A binder for this site on a WbuC-family cupin fold metalloprotein from Hyphomicrobiales had to deal with mixed chemistry. The site was made of loops, in which aromatic and aliphatic side chains lay among acidic groups, an arginine and exposed backbone. Covering the nonpolar parts meant taking water from their polar neighbours too.

Target sequence: MIEGFTTVNPSVFTGEGDGVTVTAQAVAAVCTAAKLAPNGRARLILHHGADDILHEMIIALPPTSCDHPHINFRSGKSFMALSGRFAVMRFTDEGDLLPPVILDAAGKNAAIMMRLRTPVWHTIIPLEGEVAFLETNSGPFTGNFFAEWFPAEDGEREVYTENLRRAAREADTRS

Starting nanobody (VHH): DVQLVESGGGLVQPGGSLRLSCAASESLAKFKNMAWYRQGPGEQRELVAVINSADEGEYADSVKGRFTISRDNAKNMVYLLMSNLRPEDTAVYYCNRFRGKPWGQGTQVTVSS

Computed backbone of the complex, before any changes:
Amino acid sequence: MIEGFTTVNPSVFTGEGDGVTVTAQAVAAVCTAAKLAPNGRARLILHHGADDILHEMIIALPPTSCDHPHINFRSGKSFMALSGRFAVMRFTDEGDLLPPVILDAAGKNAAIMMRLRTPVWHTIIPLEGEVAFLETNSGPFTGNFFAEWFPAEDGEREVYTENLRRAAREADTRS
Amino acid sequence: DVQLVESGGGLVQPGGSLRLSCAASESLAKFKNMAWYRQGPGEQRELVAVINSADEGEYADSVKGRFTISRDNAKNMVYLLMSNLRPEDTAVYYCNRFRGKPWGQGTQVTVSS
Repeated sequence: MIEGFTTVNPSVFTGEGDGVTVTAQAVAAVCTAAKLAPNGRARLILHHGADDILHEMIIALPPTSCDHPHINFRSGKSFMALSGRFAVMRFTDEGDLLPPVILDAAGKNAAIMMRLRTPVWHTIIPLEGEVAFLETNSGPFTGNFFAEWFPAEDGEREVYTENLRRAAREADTRS
Repeated sequence: DVQLVESGGGLVQPGGSLRLSCAASESLAKFKNMAWYRQGPGEQRELVAVINSADEGEYADSVKGRFTISRDNAKNMVYLLMSNLRPEDTAVYYCNRFRGKPWGQGTQVTVSS
């Protein structure tokens, strides 16, 4: 149960009323939901629905999360850290990893927000704490477009994912 | 290296319809995202439409509602159905994997009265 939100399923919650507010308690609750979700993430939907021209969601990821790298076709996608520390992983069209960008909700030796100004293959790797962020992008939603070079087979995917986690940890700034 | 051959272009009057075809040399089922691009005179090549492996399509704003991308994995074909054509749709149309290279020769579409 997340106050002010209607449960669509165990990993998806939609805001209610004319003004949707997100409390620190709601962020913590969606992080808890992410740990329990079979698909390894949970989200608070702040926009009106798939047809809205401005999509805003709070997305929470458990520590082991590595979503299939994907791309958005419209202008602009933003990530603003609300809890924890994570890496934005970007890739060339050939699947080569670009330098990871570290975001941290407290701004500790890292940025708090990133705007992808043009479409790029990307995914998120959690690094520390309970990870949640505001994701903003253009609507309407028309489907998911996933990278072809991400391994399809479970064994190869686990190796690839662990290599991404290692790269994210290596890119993380040390003090 | 997949080979992709575009066809079905031609001269058509404003308001007309045309169906472009793209034949793949390899099984199309192995490619998640297929796309149509176009390049008008003196312009940069632009994305027109993309279709994923679940047959969900995304379109450039300039063609949304008029163009439909589809794929037939059994025939190794990708299609672009164009309706209500306008002079500004005049371009060489290219099929490719989304963000793929290299480019084929394309097929010319000319919308003129």

All structures and binding outcomes here were predicted by a model, and none was measured. Residues were numbered sequentially along each chain, without an antibody numbering scheme. A script made each mutant from the best design so far, called the incumbent.

The first mutant combined p.Asn52Gly in CDR2 with p.Arg99Leu in CDR3, and its predicted hold was far looser than the starting design's. Binder Asn52 had hydrogen-bonded to the backbone of target Asn144 and rested on Phe145. Binder Arg99 had packed against target Ile71, formed a salt bridge with Asp93 and bonded to the Pro119 backbone. The mutant could not be placed reliably. Neither replacement could supply those polar side-chain contacts, so either might have been responsible.

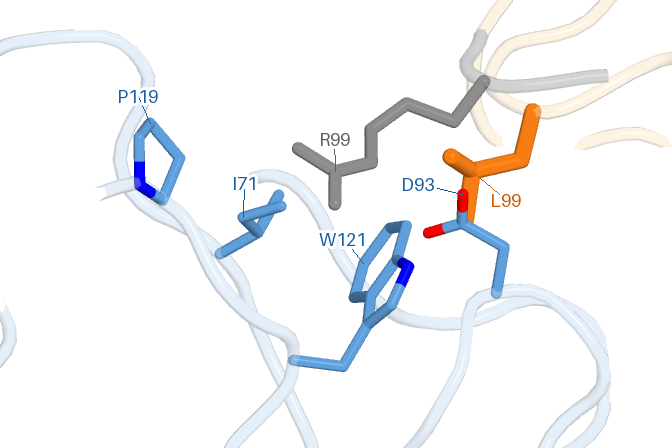
The p.Arg99Leu swap laid onto the earlier pose, with the old side chain gray, the new one orange and target Ile71, Asp93, Pro119 and Trp121 blue. These views use one predicted model apiece and draw its polar contacts as dashes; the discussion ignores those that don't recur across predictions.

Carrying p.Asn33Ile in CDR1 and p.Phe98Gly in CDR3, the binder was predicted to underperform the incumbent badly. Its Asn33 had touched target Phe145 and hydrogen-bonded to Glu148 and the Phe146 backbone, while its Phe98 had covered target Ile71 and Trp121. No dependable pose emerged. Losing an amide and losing a large hydrophobic group were both plausible causes.

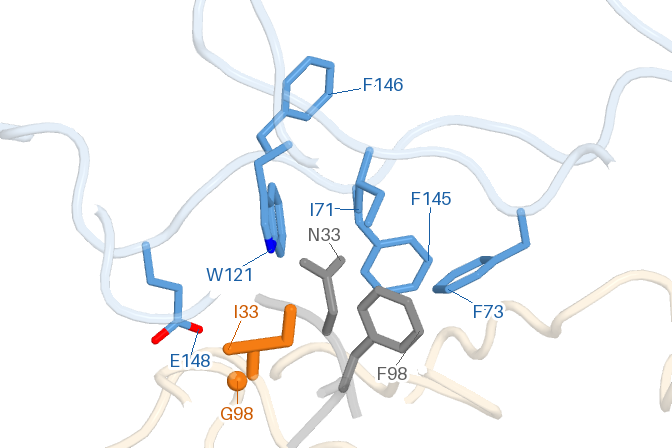
The p.Asn33Ile and p.Phe98Gly swaps with target Ile71, Phe73, Trp121, Phe145, Phe146 and Glu148.

The p.Asn52Arg mutant, built from the same incumbent, was modelled as a much weaker binder. It had no convincing placement on the target. This lone swap suggested that a short amide suited the space by target Asn144 and Phe145, where a long, charged side chain could not reproduce the backbone hydrogen bond.

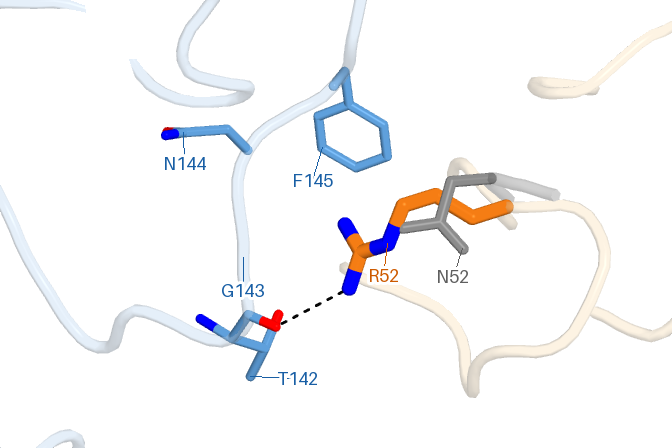
The p.Asn52Arg swap beside target Thr142, Gly143, Asn144 and Phe145.

Together, p.Ile51Val in CDR2 and p.Arg99Gln left the predicted hold looser than the incumbent's. Binder position 51 only grazed target Phe145 with either side chain. Binder Gln99 packed against target Asp93 and Trp121 and bonded to the Asp93 backbone, but a neutral amide could not keep the salt bridge. The binder also lost its Asp61 bridge to target Arg74 and its Phe98 contact with target Ile71. The missing charge seemed the likelier cause, although it was not isolated.

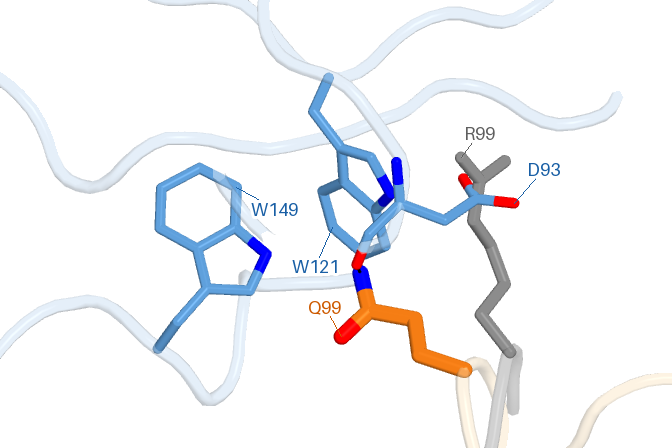
The p.Arg99Gln swap, with the old binder laid onto the new pose, near target Asp93, Trp121 and Trp149.

Judged against the incumbent, the p.Phe98Leu mutant had a firmer predicted hold. Leucine kept the contact with target Trp121 and exchanged Ile71 for Phe73, perhaps because a smaller, branched hydrophobe fitted better by those two rings. Binder Arg97 gained a salt bridge to target Glu148. The improvement came despite lost contacts from binder Asn33, Asp61 and Arg99 to target Glu148, Arg74 and Ile71, respectively. This mutant became the incumbent.

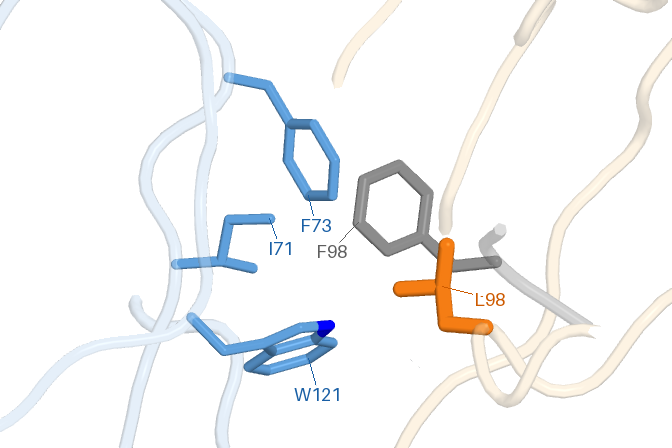
The p.Phe98Leu swap among target Ile71, Phe73 and Trp121.

With p.Lys32Ile in CDR1, the binder roughly matched the incumbent in predicted binding. Lysine had lain against target Phe146 and Glu148. Isoleucine gave up Phe146 but stayed on Glu148 and added a backbone hydrogen bond to it. The positive charge therefore appeared dispensable, but with no clear gain, Lys32 was retained.

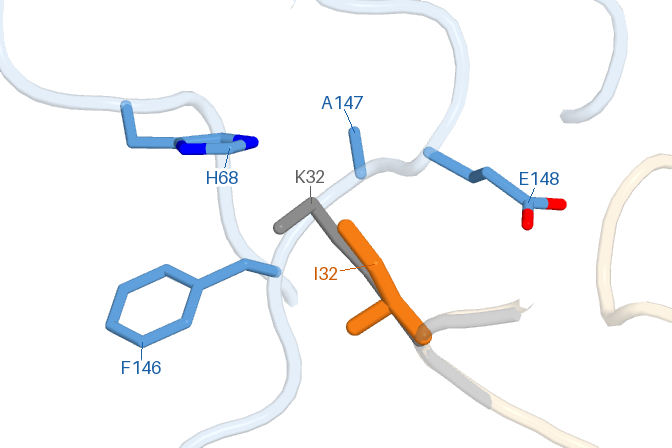
The p.Lys32Ile swap with target His68, Phe146, Ala147 and Glu148.

A mutant built with p.Phe31Asn in CDR1 and p.Glu56Asn in CDR2 was computed to bind far more weakly than the incumbent. Binder position 31 hardly reached target Glu148 before or after, and position 56 kept target Gly143 while adding Thr142. Binder Lys32 slipped off target Phe146, while binder Asn33 and Arg99 gained contacts. These modest shifts did not explain so large a drop.

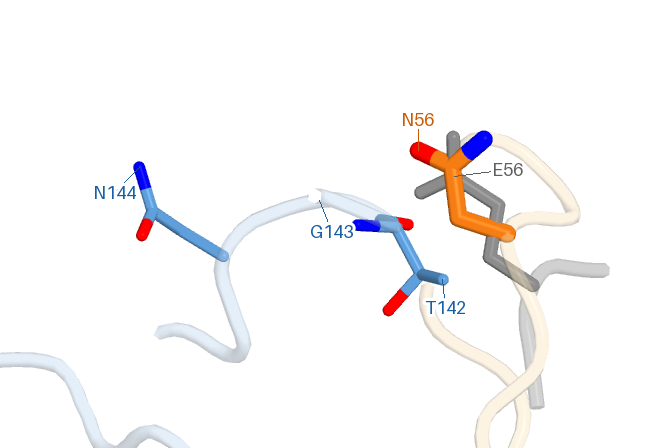
The p.Glu56Asn swap next to target Thr142, Gly143 and Asn144.

The pair p.Glu58Asp in CDR2 and p.Gly100Met in CDR3 left the modelled hold tighter than the incumbent's. Binder Asp58 kept the hydrogen bond to target Thr142 and the packing on Phe145, lost Phe73, and formed a salt bridge with Arg74, which the incumbent's glutamate had only leaned on. Binder Gly100 had scarcely met target Asp93 and Glu94, whereas methionine reached Glu148. The binder's Asp61 also regained its bridge to target Arg74, and its Arg99 packed on target Ile71 and Asp93. Better charge pairing, added packing or both could have helped, and both swaps were carried forward.

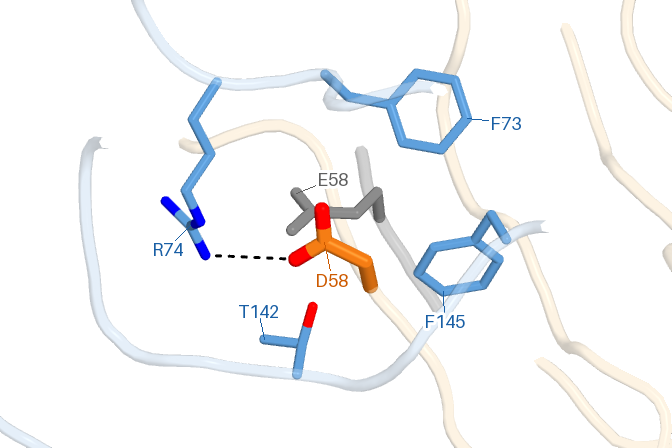
The p.Glu58Asp swap with target Phe73, Arg74, Thr142 and Phe145.

Against this new incumbent, the mutant with p.Asn52Tyr and the CDR3 swap p.Arg97Lys had a far looser predicted hold. Binder Asn52 had bonded to the target's Asn144 backbone, and binder Arg97 had paired with target Glu148. No trustworthy pose remained. Lysine preserved the charge, and replacing Asn52 alone had already been costly, so the bulky tyrosine was the stronger suspect, though an unproven one.

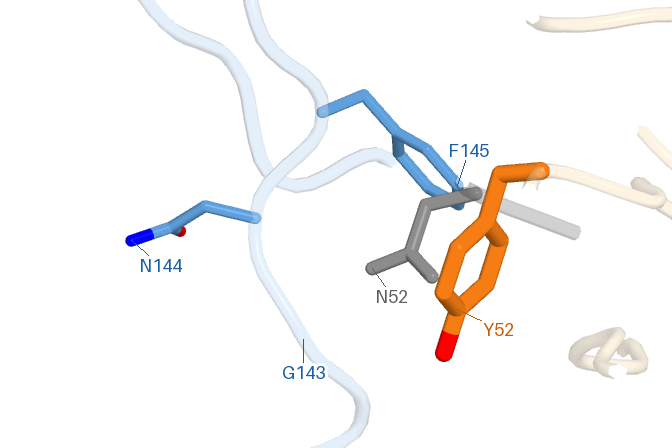
The p.Asn52Tyr swap beside target Gly143, Asn144 and Phe145.

The binder carrying p.Arg99Lys fell short of the incumbent in predicted binding. Lysine maintained the salt bridge and packing with target Asp93 but lost arginine's contacts with Ile71 and Trp121. Charge alone thus seemed insufficient, and the broad, flat guanidinium group probably supplied useful packing as well.

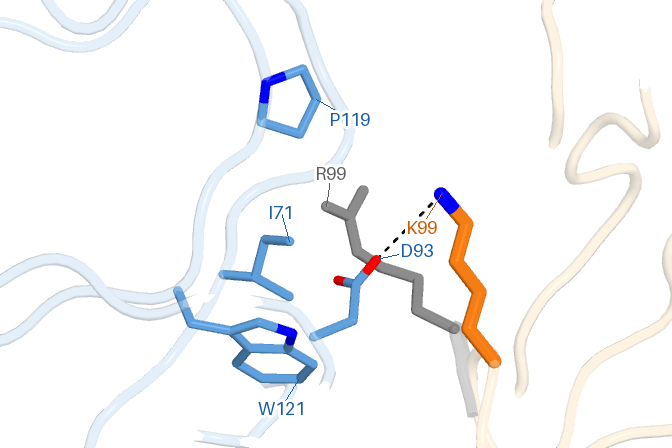
The p.Arg99Lys swap with target Ile71, Asp93, Pro119 and Trp121.

Built with p.Gly57Thr in CDR2 and p.Met100His, the next mutant was predicted to be a much weaker binder than the incumbent. Binder position 57 stayed at the fringe of target Thr142 and Phe145. Histidine lost methionine's packing on target Glu148 and found no stable partner. That loss may have contributed, as may strain from putting a branched residue in place of glycine.

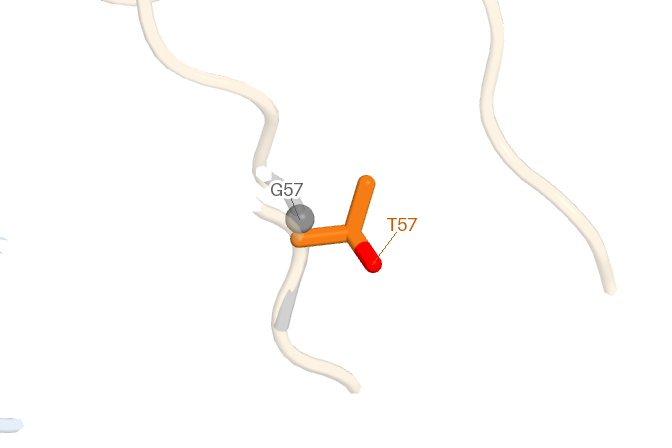
The p.Gly57Thr swap, with no target residue near enough to be drawn.

The p.Asn33Trp swap left the expected hold far looser than the incumbent's. Binder Asn33 had hydrogen-bonded to the backbone of target Phe146, and with tryptophan the model could not settle on a complex. The large indole probably could not fit where a small amide had approached the main chain.

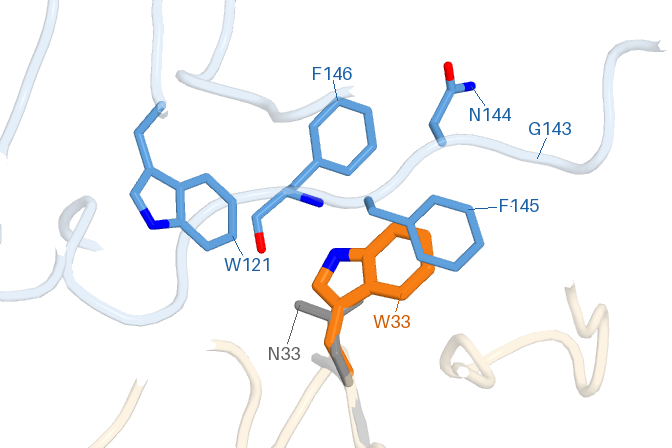
The p.Asn33Trp swap laid onto the earlier pose, with target Trp121, Gly143, Asn144, Phe145 and Phe146.

Compared with the incumbent, the p.Leu98Arg mutant had a much looser computed grip. Arginine abandoned target Phe73 and Trp121 and lay against Glu148 instead. Binder Arg99 lost target Ile71 and binder Met100 lost target Glu148, although binder Asn33 recovered a backbone bond to Glu148. The aromatic patch appeared to need a nonpolar partner, consistent with leucine and phenylalanine both having occupied it.

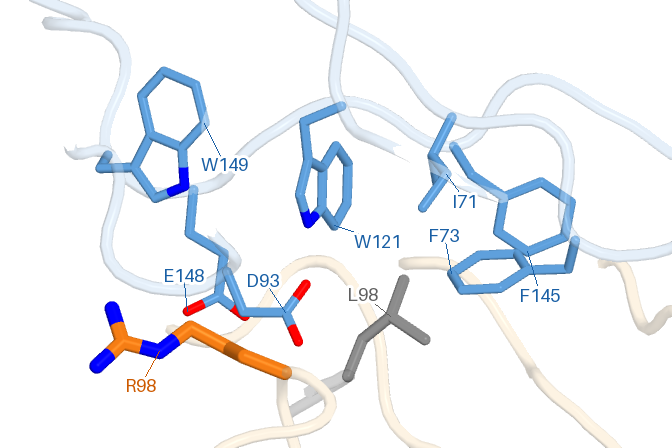
The p.Leu98Arg swap amid target Ile71, Phe73, Asp93, Trp121, Phe145, Glu148 and Trp149.

Bearing p.Met100Asn, the binder was predicted to underperform the incumbent. Methionine's packing on target Glu148 disappeared, and asparagine merely brushed Asp93 and Glu94. With no other contact changing, this suggested that the reach of the longer, nonpolar side chain was useful.

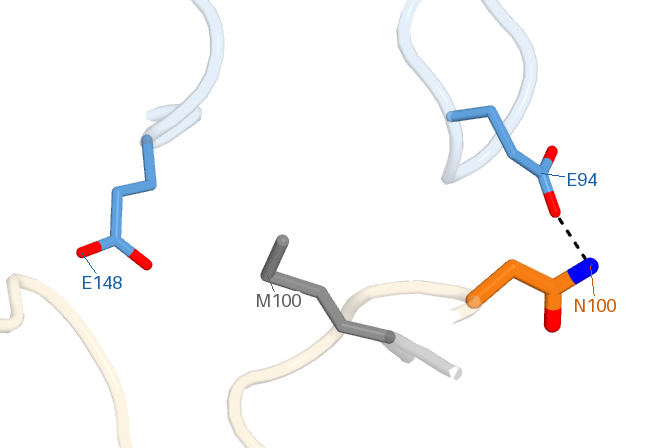
The p.Met100Asn swap near target Glu94 and Glu148.

The mutant combining p.Ile51Val and p.Gly57Ala was modelled as a stronger binder than the incumbent. Both binder positions remained marginal to the interface, 51 near target Phe145 and 57 near target Thr142 and Phe145, but binder Asp58 gained packing on target Phe73. The benefit may have been indirect, through a better-seated CDR2. Neither swap had been tried alone, so neither could be credited, and both passed into the new incumbent.

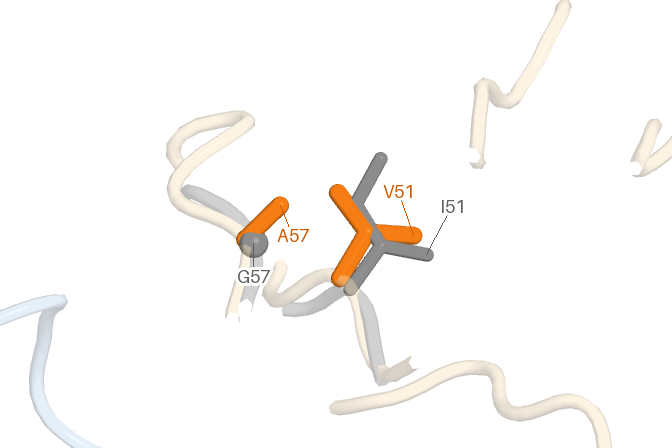
The p.Gly57Ala and p.Ile51Val swaps, with no target residue close enough to appear.

The p.Met100Arg swap left the predicted hold looser than that incumbent's. Where methionine had packed on target Glu148, arginine formed a salt bridge with it and touched Asp93. Binder Phe31, Lys32 and Arg97 also gained contacts around target Ala147 and Glu148. However, binder Asp58 left target Phe73, and binder Arg99 left target Ile71 and Trp121. The added charge pairs apparently did not repay the lost packing.

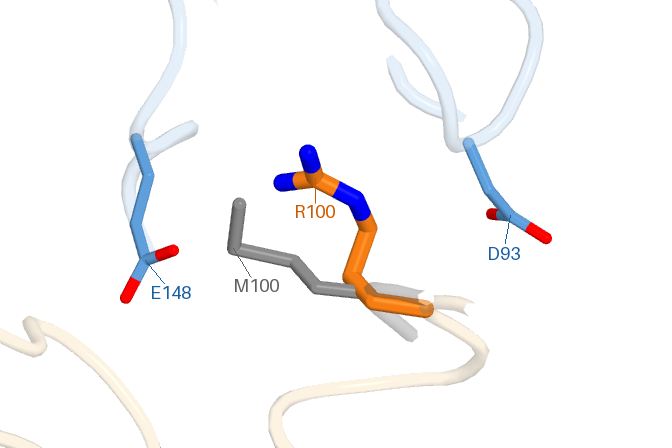
The p.Met100Arg swap with target Asp93 and Glu148.

The best design overall carried p.Ile51Val, p.Gly57Ala, p.Glu58Asp, p.Phe98Leu and p.Gly100Met, and was predicted to bind far better than the start, with a confidently modelled interface.

Final sequence: DVQLVESGGGLVQPGGSLRLSCAASESLAKFKNMAWYRQGPGEQRELVAVVNSADEADYADSVKGRFTISRDNAKNMVYLLMSNLRPEDTAVYYCNRLRMKPWGQGTQVTVSS

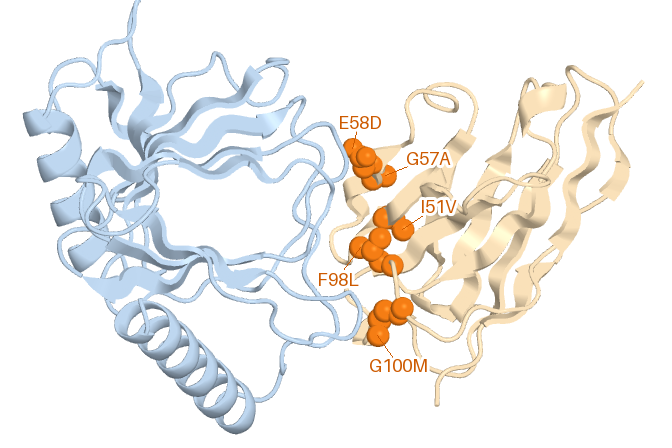
The whole final complex, with the target pale blue, the binder pale orange and side chains differing from the start as orange spheres.

The predictions favored a binder that covered the target's hydrophobic residues while satisfying the polar groups beside them. In CDR3, that meant leucine at 98 against target Phe73 and Trp121, and arginine at 99 to pair with target Asp93 while packing on Ile71 and Trp121. At binder position 100, methionine along target Glu148 was preferred to asparagine or arginine. Small amides at binder positions 33 and 52 suited the target backbone at Phe146 and Asn144.

The favored design also set its Leu47 and Val50 against target Phe73 and its Asp58 and Asp61 against target Arg74, with its Val51 and Ala57 at the margin, although none of these was tested singly. The predictions argued against bulky residues at binder positions 33 and 52, a positive charge at 98, shorter substitutes for Arg99, and new salt bridges made at the expense of packing on the target's aromatic rings.